The target is uL14, a protein of the large ribosomal subunit of Methanococcus maripaludis. The site is a patch of beta strands and neighboring loops, where hydrophobic side chains lie among charged and polar ones.

Target sequence: MKGLGSNIVRSLPNGARLVCADNTGAKELEVIAVKNYVGTVRRLPAGGVGHMVFVSVKKGTPEMRKQVLPAIIIRQKKEYRRADGTRVKFEDNAAVIVTPEGTPKGSEIKGPVSKEAAERWPGVSRLAKIIH

The starting design is a helical minibinder of 92 residues: QDLEEFEYLFENKDGYTALFRAMLREMMELMEEIDDEDADRAAIKIFMKYQEKLFKLEEKKDEGNFDYKEEIRKFLEEFRKEFEELAEKYKQ

Modelled complex:
């Protein structure tokens, strides 16, 4: 997996709610699928920071609420470990809406972006004000 | 066989949501099978294209004697055909 030296705990299954941290008009998202999940037969698909997921917009402008869109998870509450042994967690679960190529649709990202998301997704890194 | 299931889901009260999820599932399965970044991007673009087309069909639903069954059949046939062509391109 490119850009991921961390042992991410995949804490955000289908049905999880995420804050939309961009300025697209979406406010709250629900995970409905996780891209490239190759889990076992007995495990539910789940995502974490740096993963692309497909979301349904639950709160936001009427146009945004009709859509299923790709998004990149930029923050997660669940603690995970980085390759250097550091433990990291964030205060919320958040994502930004992107194109199929992983380029943010919005022009601004609110709050910190995990190092894992920024390293994997250059478009997210360019808009990040703070990378943790 | 998949087309008949999609038509059934669409005819029920929550058919649009169920149809979107079924289309998403087909896309996800194709991307995992091929495991190619260019194929992934193409598959996502096809899904987004057909999501927009489905919204437009929904808008026509309120225009009177519109033939939903035939239009949904054409939609599903086109969607399935594009995904089959994508799979053929990358599996060879």
């Amino acid at each position: 997996m490119k850009g991921l030296g961390s042992n991410i705990v995949r804490s955000l299954p289908n049905g999880a709610r995420l804050v939309c941290a961009d300025n697209t008009g979406a406010k709250e998202l629900e995970v409905i699928a996780v891209k490239n999940y190759v889990g076992t037969v007995r495990r539910l698909p789940a995502g974490g920071v740096g993963h692309m997921v497909f979301v349904s917009v639950k709160k936001g402008t009427p146009e945004m609420r009709k859509q299923v869109l790709p998004a990149i998870i930029i923050r997660q509450k669940k603690e995970y470990r980085r390759a250097d042994g550091t433990r990291v967690k964030f205060e919320d679960n958040a994502a930004v809406i992107v194109t199929p190529e992983g380029t943010p649709k919005g022009s601004e990202i609110k709050g910190p972006v995990s190092k894992e998301a920024a390293e994997r997704w250059p478009g997210v890194s360019r808009l990040a004000k703070i990378i943790h | 066989q998949d087309l008949e299931e999609f038509e059934y889901l669409f005819e029920n009260k929550d058919g649009y949501t169920a149809l979107f999820r079924a289309m998403l599932r087909e896309m996800m399965e194709l991307m995992e099978e091929i495991d190619d970044e260019d194929a992934d991007r193409a598959a996502i673009k096809i899904f987004m294209k057909y999501q927009e087309k489905l919204f437009k069909l929904e808008e026509k639903k309120d225009e009177g004697n519109f033939d939903y069954k035939e239009e949904i059949r054409k939609f599903l046939e086109e969607f399935r055909k594009e995904f089959e062509e994508l799979a053929e391109k990358y599996k060879q």

Each trial makes one or two substitutions in the best design so far, called the reference. All structures and changes in binding come from computational predictions, and none has been measured.

## Trial 1: Leu24 and Glu32

Swap in tryptophan in place of Leu24 and alanine in place of Glu32, both in the binder's second helix, and predicted binding ends up weaker. Neither this variant nor the starting design can be placed reliably on the target, so contacts cannot explain the drop.

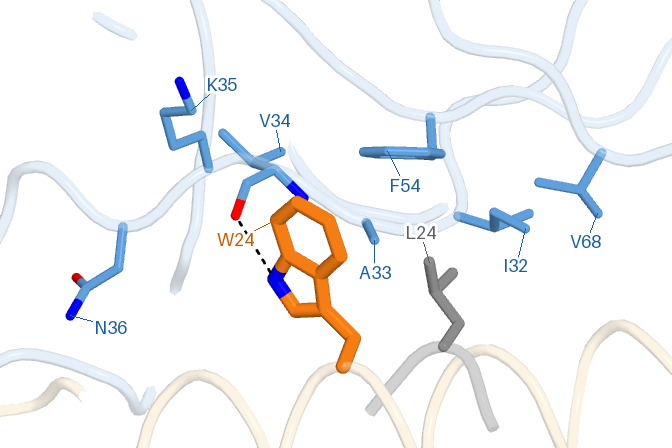
Tryptophan (orange) in place of the binder's Leu24 (gray), with target residues in blue, including Ile32, Ala33, Phe54 and Val68. Only one of the repeated predictions is pictured each time, with dashes for its possible hydrogen bonds; the text counts only contacts that most of the models share.

## Trial 2: Phe47 and Glu59

The variant with isoleucine in place of Phe47 and proline in place of Glu59, both in helix 3, is predicted to bind worse than the reference. Its position on the target is again uncertain. Proline tends to disrupt helices, which may contribute, but it is not tested alone.

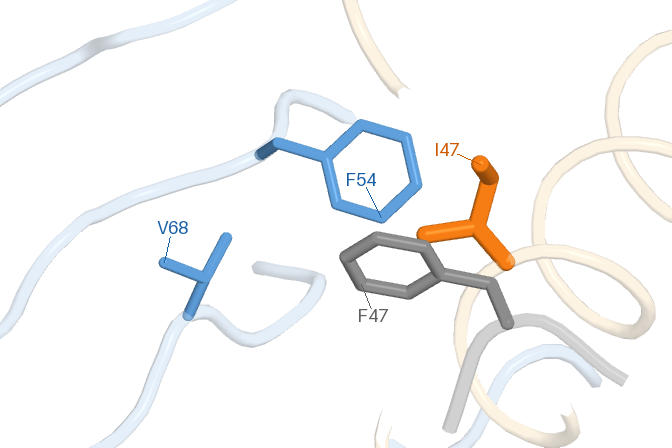
Isoleucine in place of the binder's Phe47, with target residues Phe54 and Val68.

## Trial 3: Lys45 and Gln51

In helix 3, arginine in place of Lys45 and alanine in place of Gln51 render the modelled binder less sticky toward the target. There is still no dependable interface to interpret, and the starting design remains the reference.

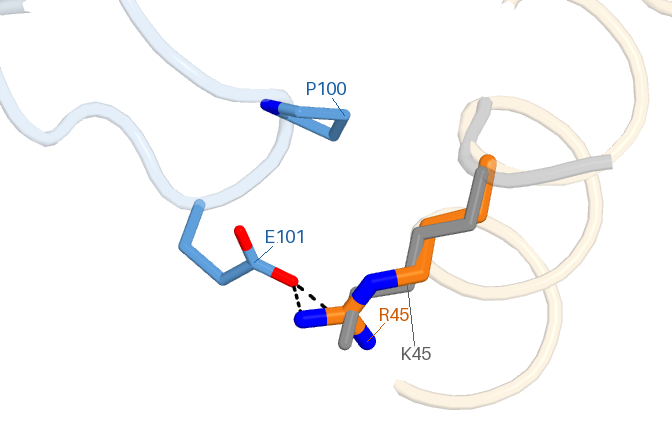
Arginine in place of the binder's Lys45, with target residues Pro100 and Glu101.

## Trial 4: Asp40 and Phe55

Putting glutamine in place of Asp40 and methionine in place of Phe55, both in helix 3, is a predicted gain for binding. A well-defined complex now emerges, with Gln40 hydrogen bonding to the target's Lys35 and Met55 resting against the target's Gln67.

Glutamine reaches farther than aspartate, and methionine is more pliable than phenylalanine, so either could help the helix settle. Both are carried forward in the new reference.

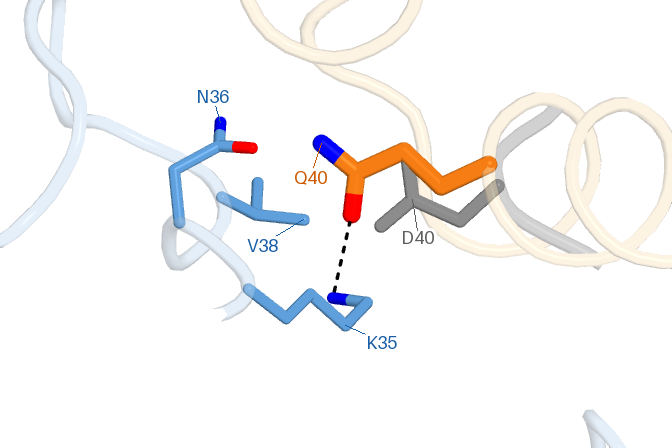
Glutamine in place of the binder's Asp40, with target residues Lys35, Asn36 and Val38.

## Trial 5: Ile44

In silico, methionine in place of Ile44 should lower affinity for the target. In the reference, this helix 3 isoleucine nestles among the target's Lys35, Phe54 and Pro100, whereas the variant has no clear docking position. Both side chains are hydrophobic, which suggests that isoleucine's compact, branched shape matters. Ile44 stays.

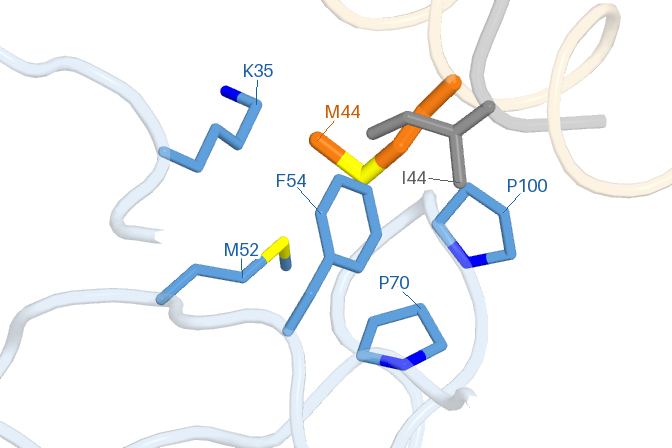
Methionine in place of the binder's Ile44, with target residues including Lys35, Phe54 and Pro100.

## Trial 6: Tyr8 and Asp35

Within the binder, glutamate in place of Tyr8 and asparagine in place of Asp35 leave predicted affinity about the same. Position 8, in helix 1, has no lasting contact with the target in either form. Position 35, in a loop, trades a hydrogen bond to the backbone of the target's Gly39 for contact with the target's Val38. The trade may be even, or simply unimportant. Neither substitution is kept.

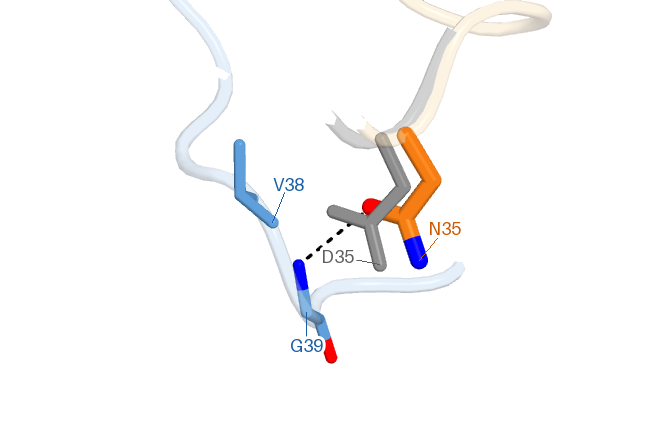
Asparagine in place of the binder's Asp35, with target residues Val38 and Gly39.

## Trial 7: Thr17 and Arg41

Put methionine in place of Thr17 and isoleucine in place of Arg41, and the design ends up a stronger binder in the prediction. Neither residue at position 17, in helix 2, touches the target consistently. In helix 3, Ile41 lies against the target's Pro100 and Glu101, as arginine did.

A compact hydrophobic side chain may suit the proline ring better than a long, charged one, but the two substitutions cannot be told apart here. Both join the reference.

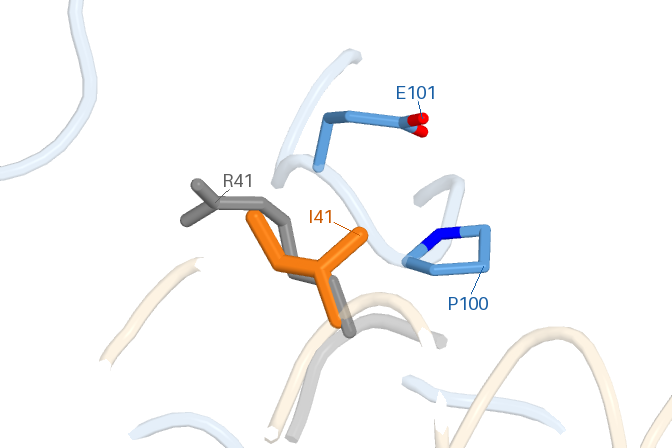
Isoleucine in place of the binder's Arg41, with target residues Pro100 and Glu101.

## Trial 8: Tyr16 and Gln51

With leucine in place of Tyr16 in helix 2 and histidine in place of Gln51 in helix 3, the variant is computed to be a far worse binder than the reference. Tyr16 only grazes the target's Lys66, while Gln51 hydrogen bonds to the backbone of the target's Val68.

The variant has no reliable placement and is dropped. Histidine's ring may be unable to reproduce the reach of glutamine's amide, though losing the tyrosine could also matter.

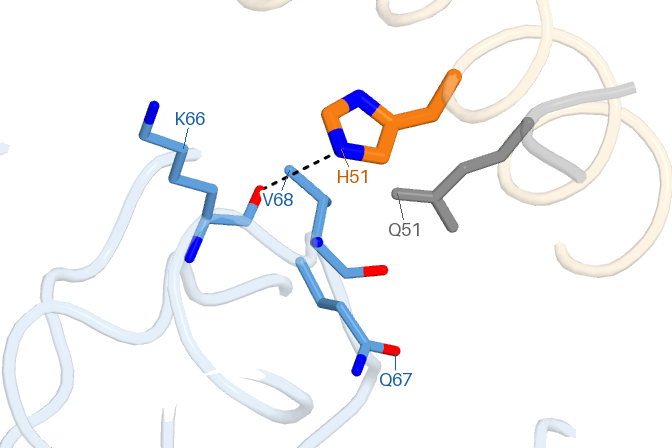
Histidine in place of the binder's Gln51, with target residues Lys66, Gln67 and Val68.

## Trial 9: Ile44

Phenylalanine in place of Ile44 is a large loss for predicted binding. The ring meets the same target residues as isoleucine, namely Lys35, Phe54 and Pro100, but the binder's neighboring Lys45 loses its packing against Pro100. The extra bulk may nudge helix 3 out of position. As with methionine, hydrophobicity alone seems insufficient, and isoleucine is retained.

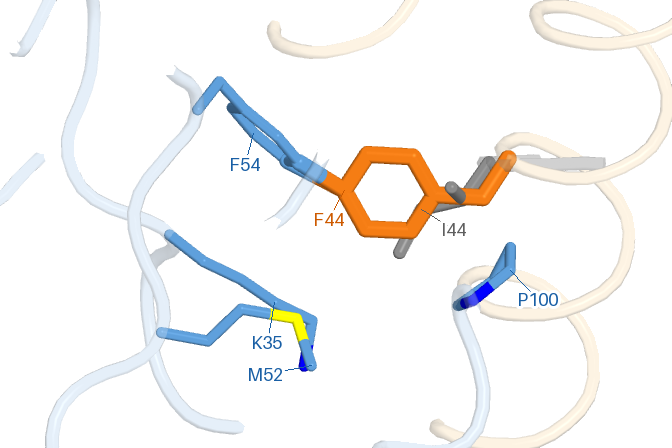
Phenylalanine in place of the binder's Ile44, with target residues Lys35, Met52, Phe54 and Pro100.

## Trial 10: Leu24

By computation, glutamine in place of Leu24 should lower affinity sharply. From helix 2, the leucine sits in a hydrophobic patch formed by the target's Ile32, Ala33, Phe54 and Val68. With glutamine, the complex is no longer well defined. Burying an amide among side chains that cannot hydrogen bond to it is probably costly, and the reference keeps its leucine.

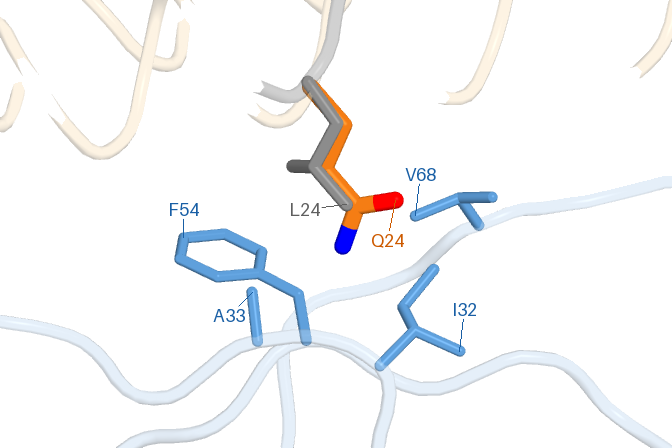
Glutamine in place of the binder's Leu24, overlaid on the reference pose, with target residues Ile32, Ala33, Phe54 and Val68.

## Trial 11: Lys45 and Gln51

Within helix 3, serine in place of Lys45 and arginine in place of Gln51 greatly decrease the binder's expected affinity. In the reference, Lys45 leans on the target's Pro100 and forms a salt bridge with its Glu101, while Gln51 bonds to the target's backbone at Val68.

The variant finds no convincing position and is set aside. Serine is short and uncharged, and arginine may fit poorly where glutamine sat, so either could be responsible.

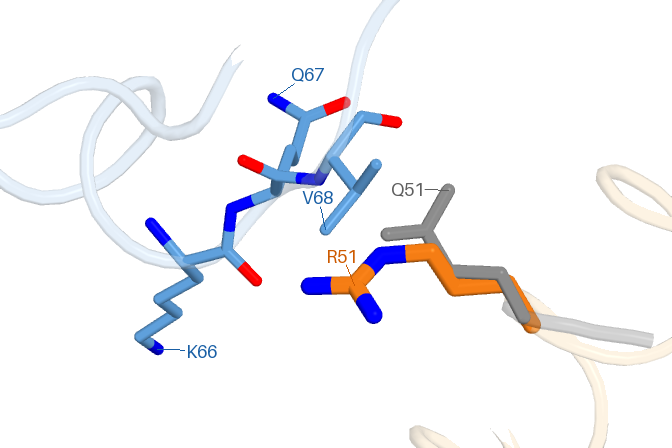
Arginine in place of the binder's Gln51, overlaid on the reference pose, with target residues Lys66, Gln67 and Val68.

## Trial 12: Glu71

Lysine in place of Glu71, in helix 4, renders the modelled binder far stickier toward the target. Neither side chain makes a persistent contact with uL14, so direct contacts do not explain the gain. Reversing the charge might alter how the binder's helices sit together, or its overall electrostatics, but that is conjecture. This variant becomes the reference.

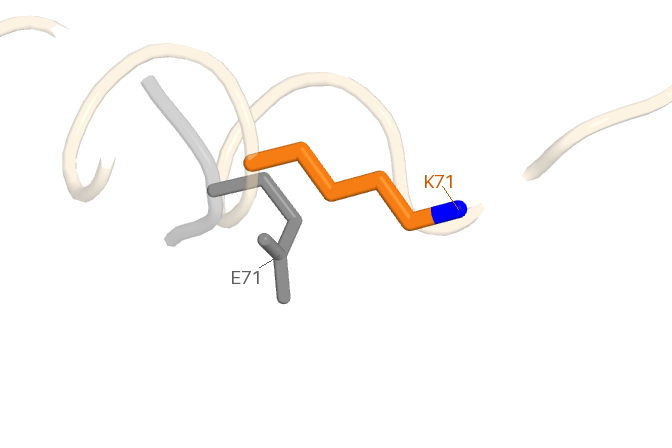
Lysine in place of the binder's Glu71, with no target residue near enough to show.

## Trial 13: Leu24 and Asp35

Swap in phenylalanine in place of Leu24 and serine in place of Asp35, and predicted binding ends up weaker. Phe24 covers the same hydrophobic patch as leucine, and Ser35 brushes the target's Val38, whereas Asp35 has no stable contact in the current reference.

Elsewhere, the binder's Phe20 and Met31 gain contacts with the target's Val68 and Phe54, respectively. However, the binder's Met17 leaves the target's Lys66, which it now touches in the reference, and the binder's Arg21 loses both a salt bridge to the target's Glu30 and packing against its Ile32. The larger ring may shift helix 2. Neither substitution is kept.

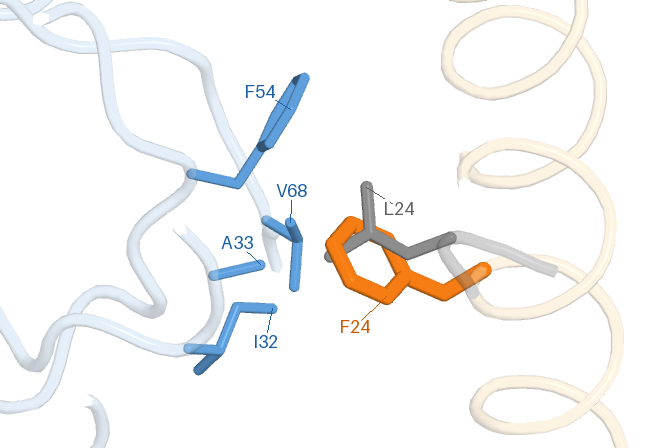
Phenylalanine in place of the binder's Leu24, with target residues Ile32, Ala33, Phe54 and Val68.

## Trial 14: Gln51 and Met55

The variant with leucine in place of Gln51 and tyrosine in place of Met55 is predicted to bind far worse than the reference. Both original helix 3 residues lie against the target's Gln67, and Gln51 also contacts the target's Val68 and hydrogen bonds to its backbone.

Leucine's side chain cannot make that bond, and tyrosine restores an aromatic ring at position 55. Either might explain why the variant's placement becomes uncertain. The reference stands.

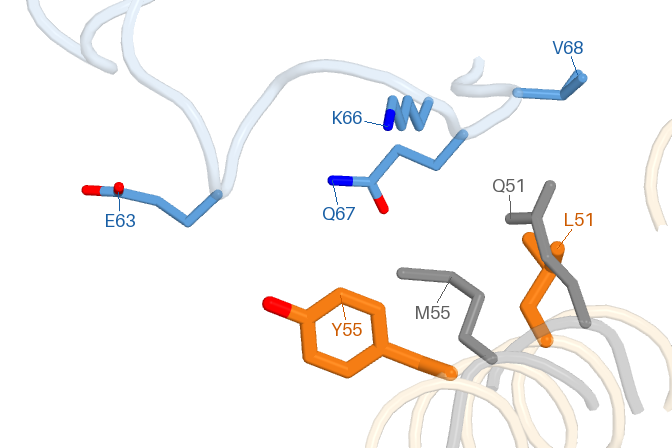
Leucine and tyrosine in place of the binder's Gln51 and Met55, overlaid on the reference pose, with target residues Glu63, Lys66, Gln67 and Val68.

## Trial 15: Leu24 and Asp36

Phenylalanine in place of Leu24 and serine in place of Asp36 make the binder less sticky in the prediction. In the loop, Ser36 lightly touches the target's Val38, where aspartate had no regular partner. Phe24 keeps leucine's partners, and the pattern of trial 13 returns: the binder's Phe20 and Met31 gain the same contacts, while Met17 and Arg21 suffer the same losses. This points toward the shared phenylalanine, and the variant is discarded.

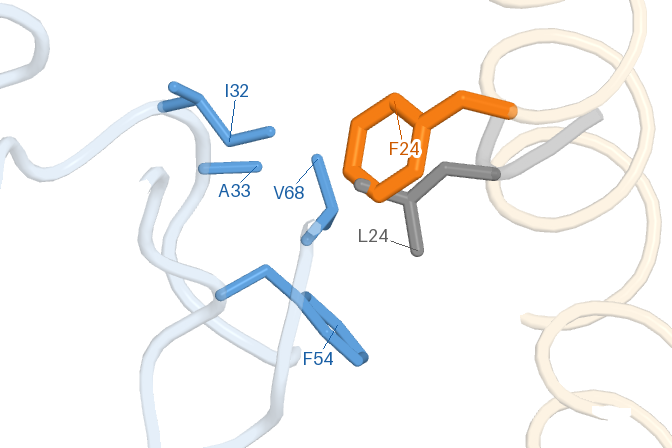
Phenylalanine in place of the binder's Leu24, beside the target's Ile32, Ala33, Phe54 and Val68.

## Trial 16: Leu24

On its own, phenylalanine in place of Leu24 is a large loss for computed binding. Of leucine's partners on the target, the ring retains only Phe54. The binder also loses the salt bridge from its Arg21 to the target's Glu30, and the contact between its Met28 and the target's Ala33.

Phenylalanine seems too bulky for helix 2 to seat well. The losses are milder alongside either loop serine, perhaps because a more adaptable loop helps accommodate the ring. Leu24 stays.

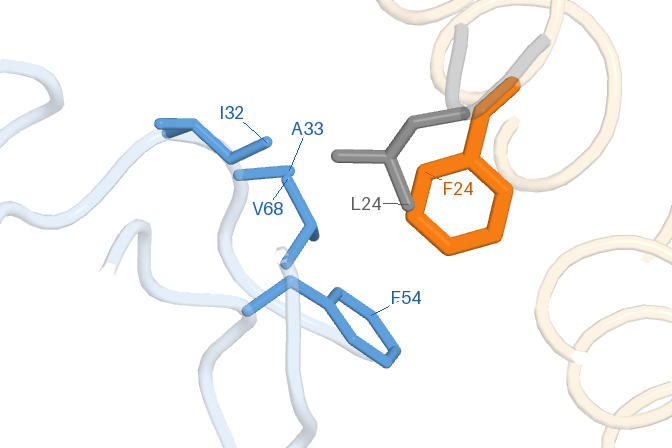
Phenylalanine in place of the binder's Leu24, shown with the target's Ile32, Ala33, Phe54 and Val68.

## What uL14 wants from a binder

The best design comes from trial 12, and carries Met17, Gln40, Ile41, Met55 and Lys71. Its interface is modelled with confidence, and it is predicted to bind far better than the start.

Final sequence: QDLEEFEYLFENKDGYMALFRAMLREMMELMEEIDDEDAQIAAIKIFMKYQEKLMKLEEKKDEGNFDYKEKIRKFLEEFRKEFEELAEKYKQ

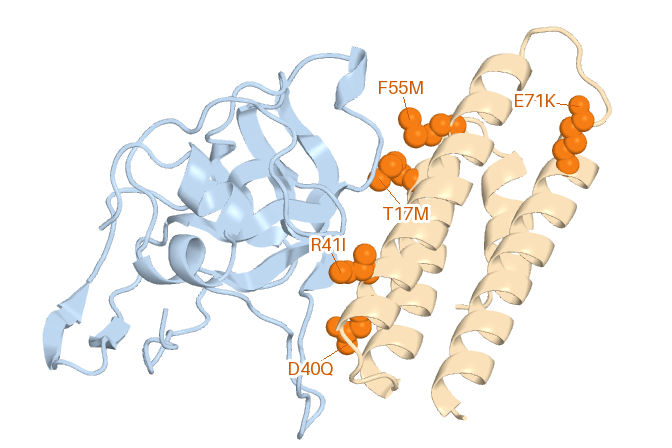
The whole final complex, with the target in pale blue, the binder in pale orange and the side chains that differ from the start as orange spheres.

The predictions favor a binder that lays helices 2 and 3 across the hydrophobic surface around the target's Phe54, Val68 and Pro100. At the center, they prefer branched aliphatic side chains, leucine at binder position 24 and isoleucine at 44. The binder's Met27, Met28, Ile41, Phe47 and Met48 extend this packing, while Met17, Met31 and Met55 rest on target loops.

Around that center, the favored design pairs its Arg21 and Lys45 with the target's Glu30 and Glu101, and uses Gln40 and Gln51 to hydrogen bond to the target's Lys35 and the backbone of its Val68. Lysine is also strongly preferred over glutamate at binder position 71, for reasons the contacts do not reveal.

The predictions disfavor a polar or aromatic residue at binder position 24, and a longer or bulkier one at 44. They also argue for keeping Lys45 and Gln51, since every variant that replaces either fares worse, although always alongside a second substitution.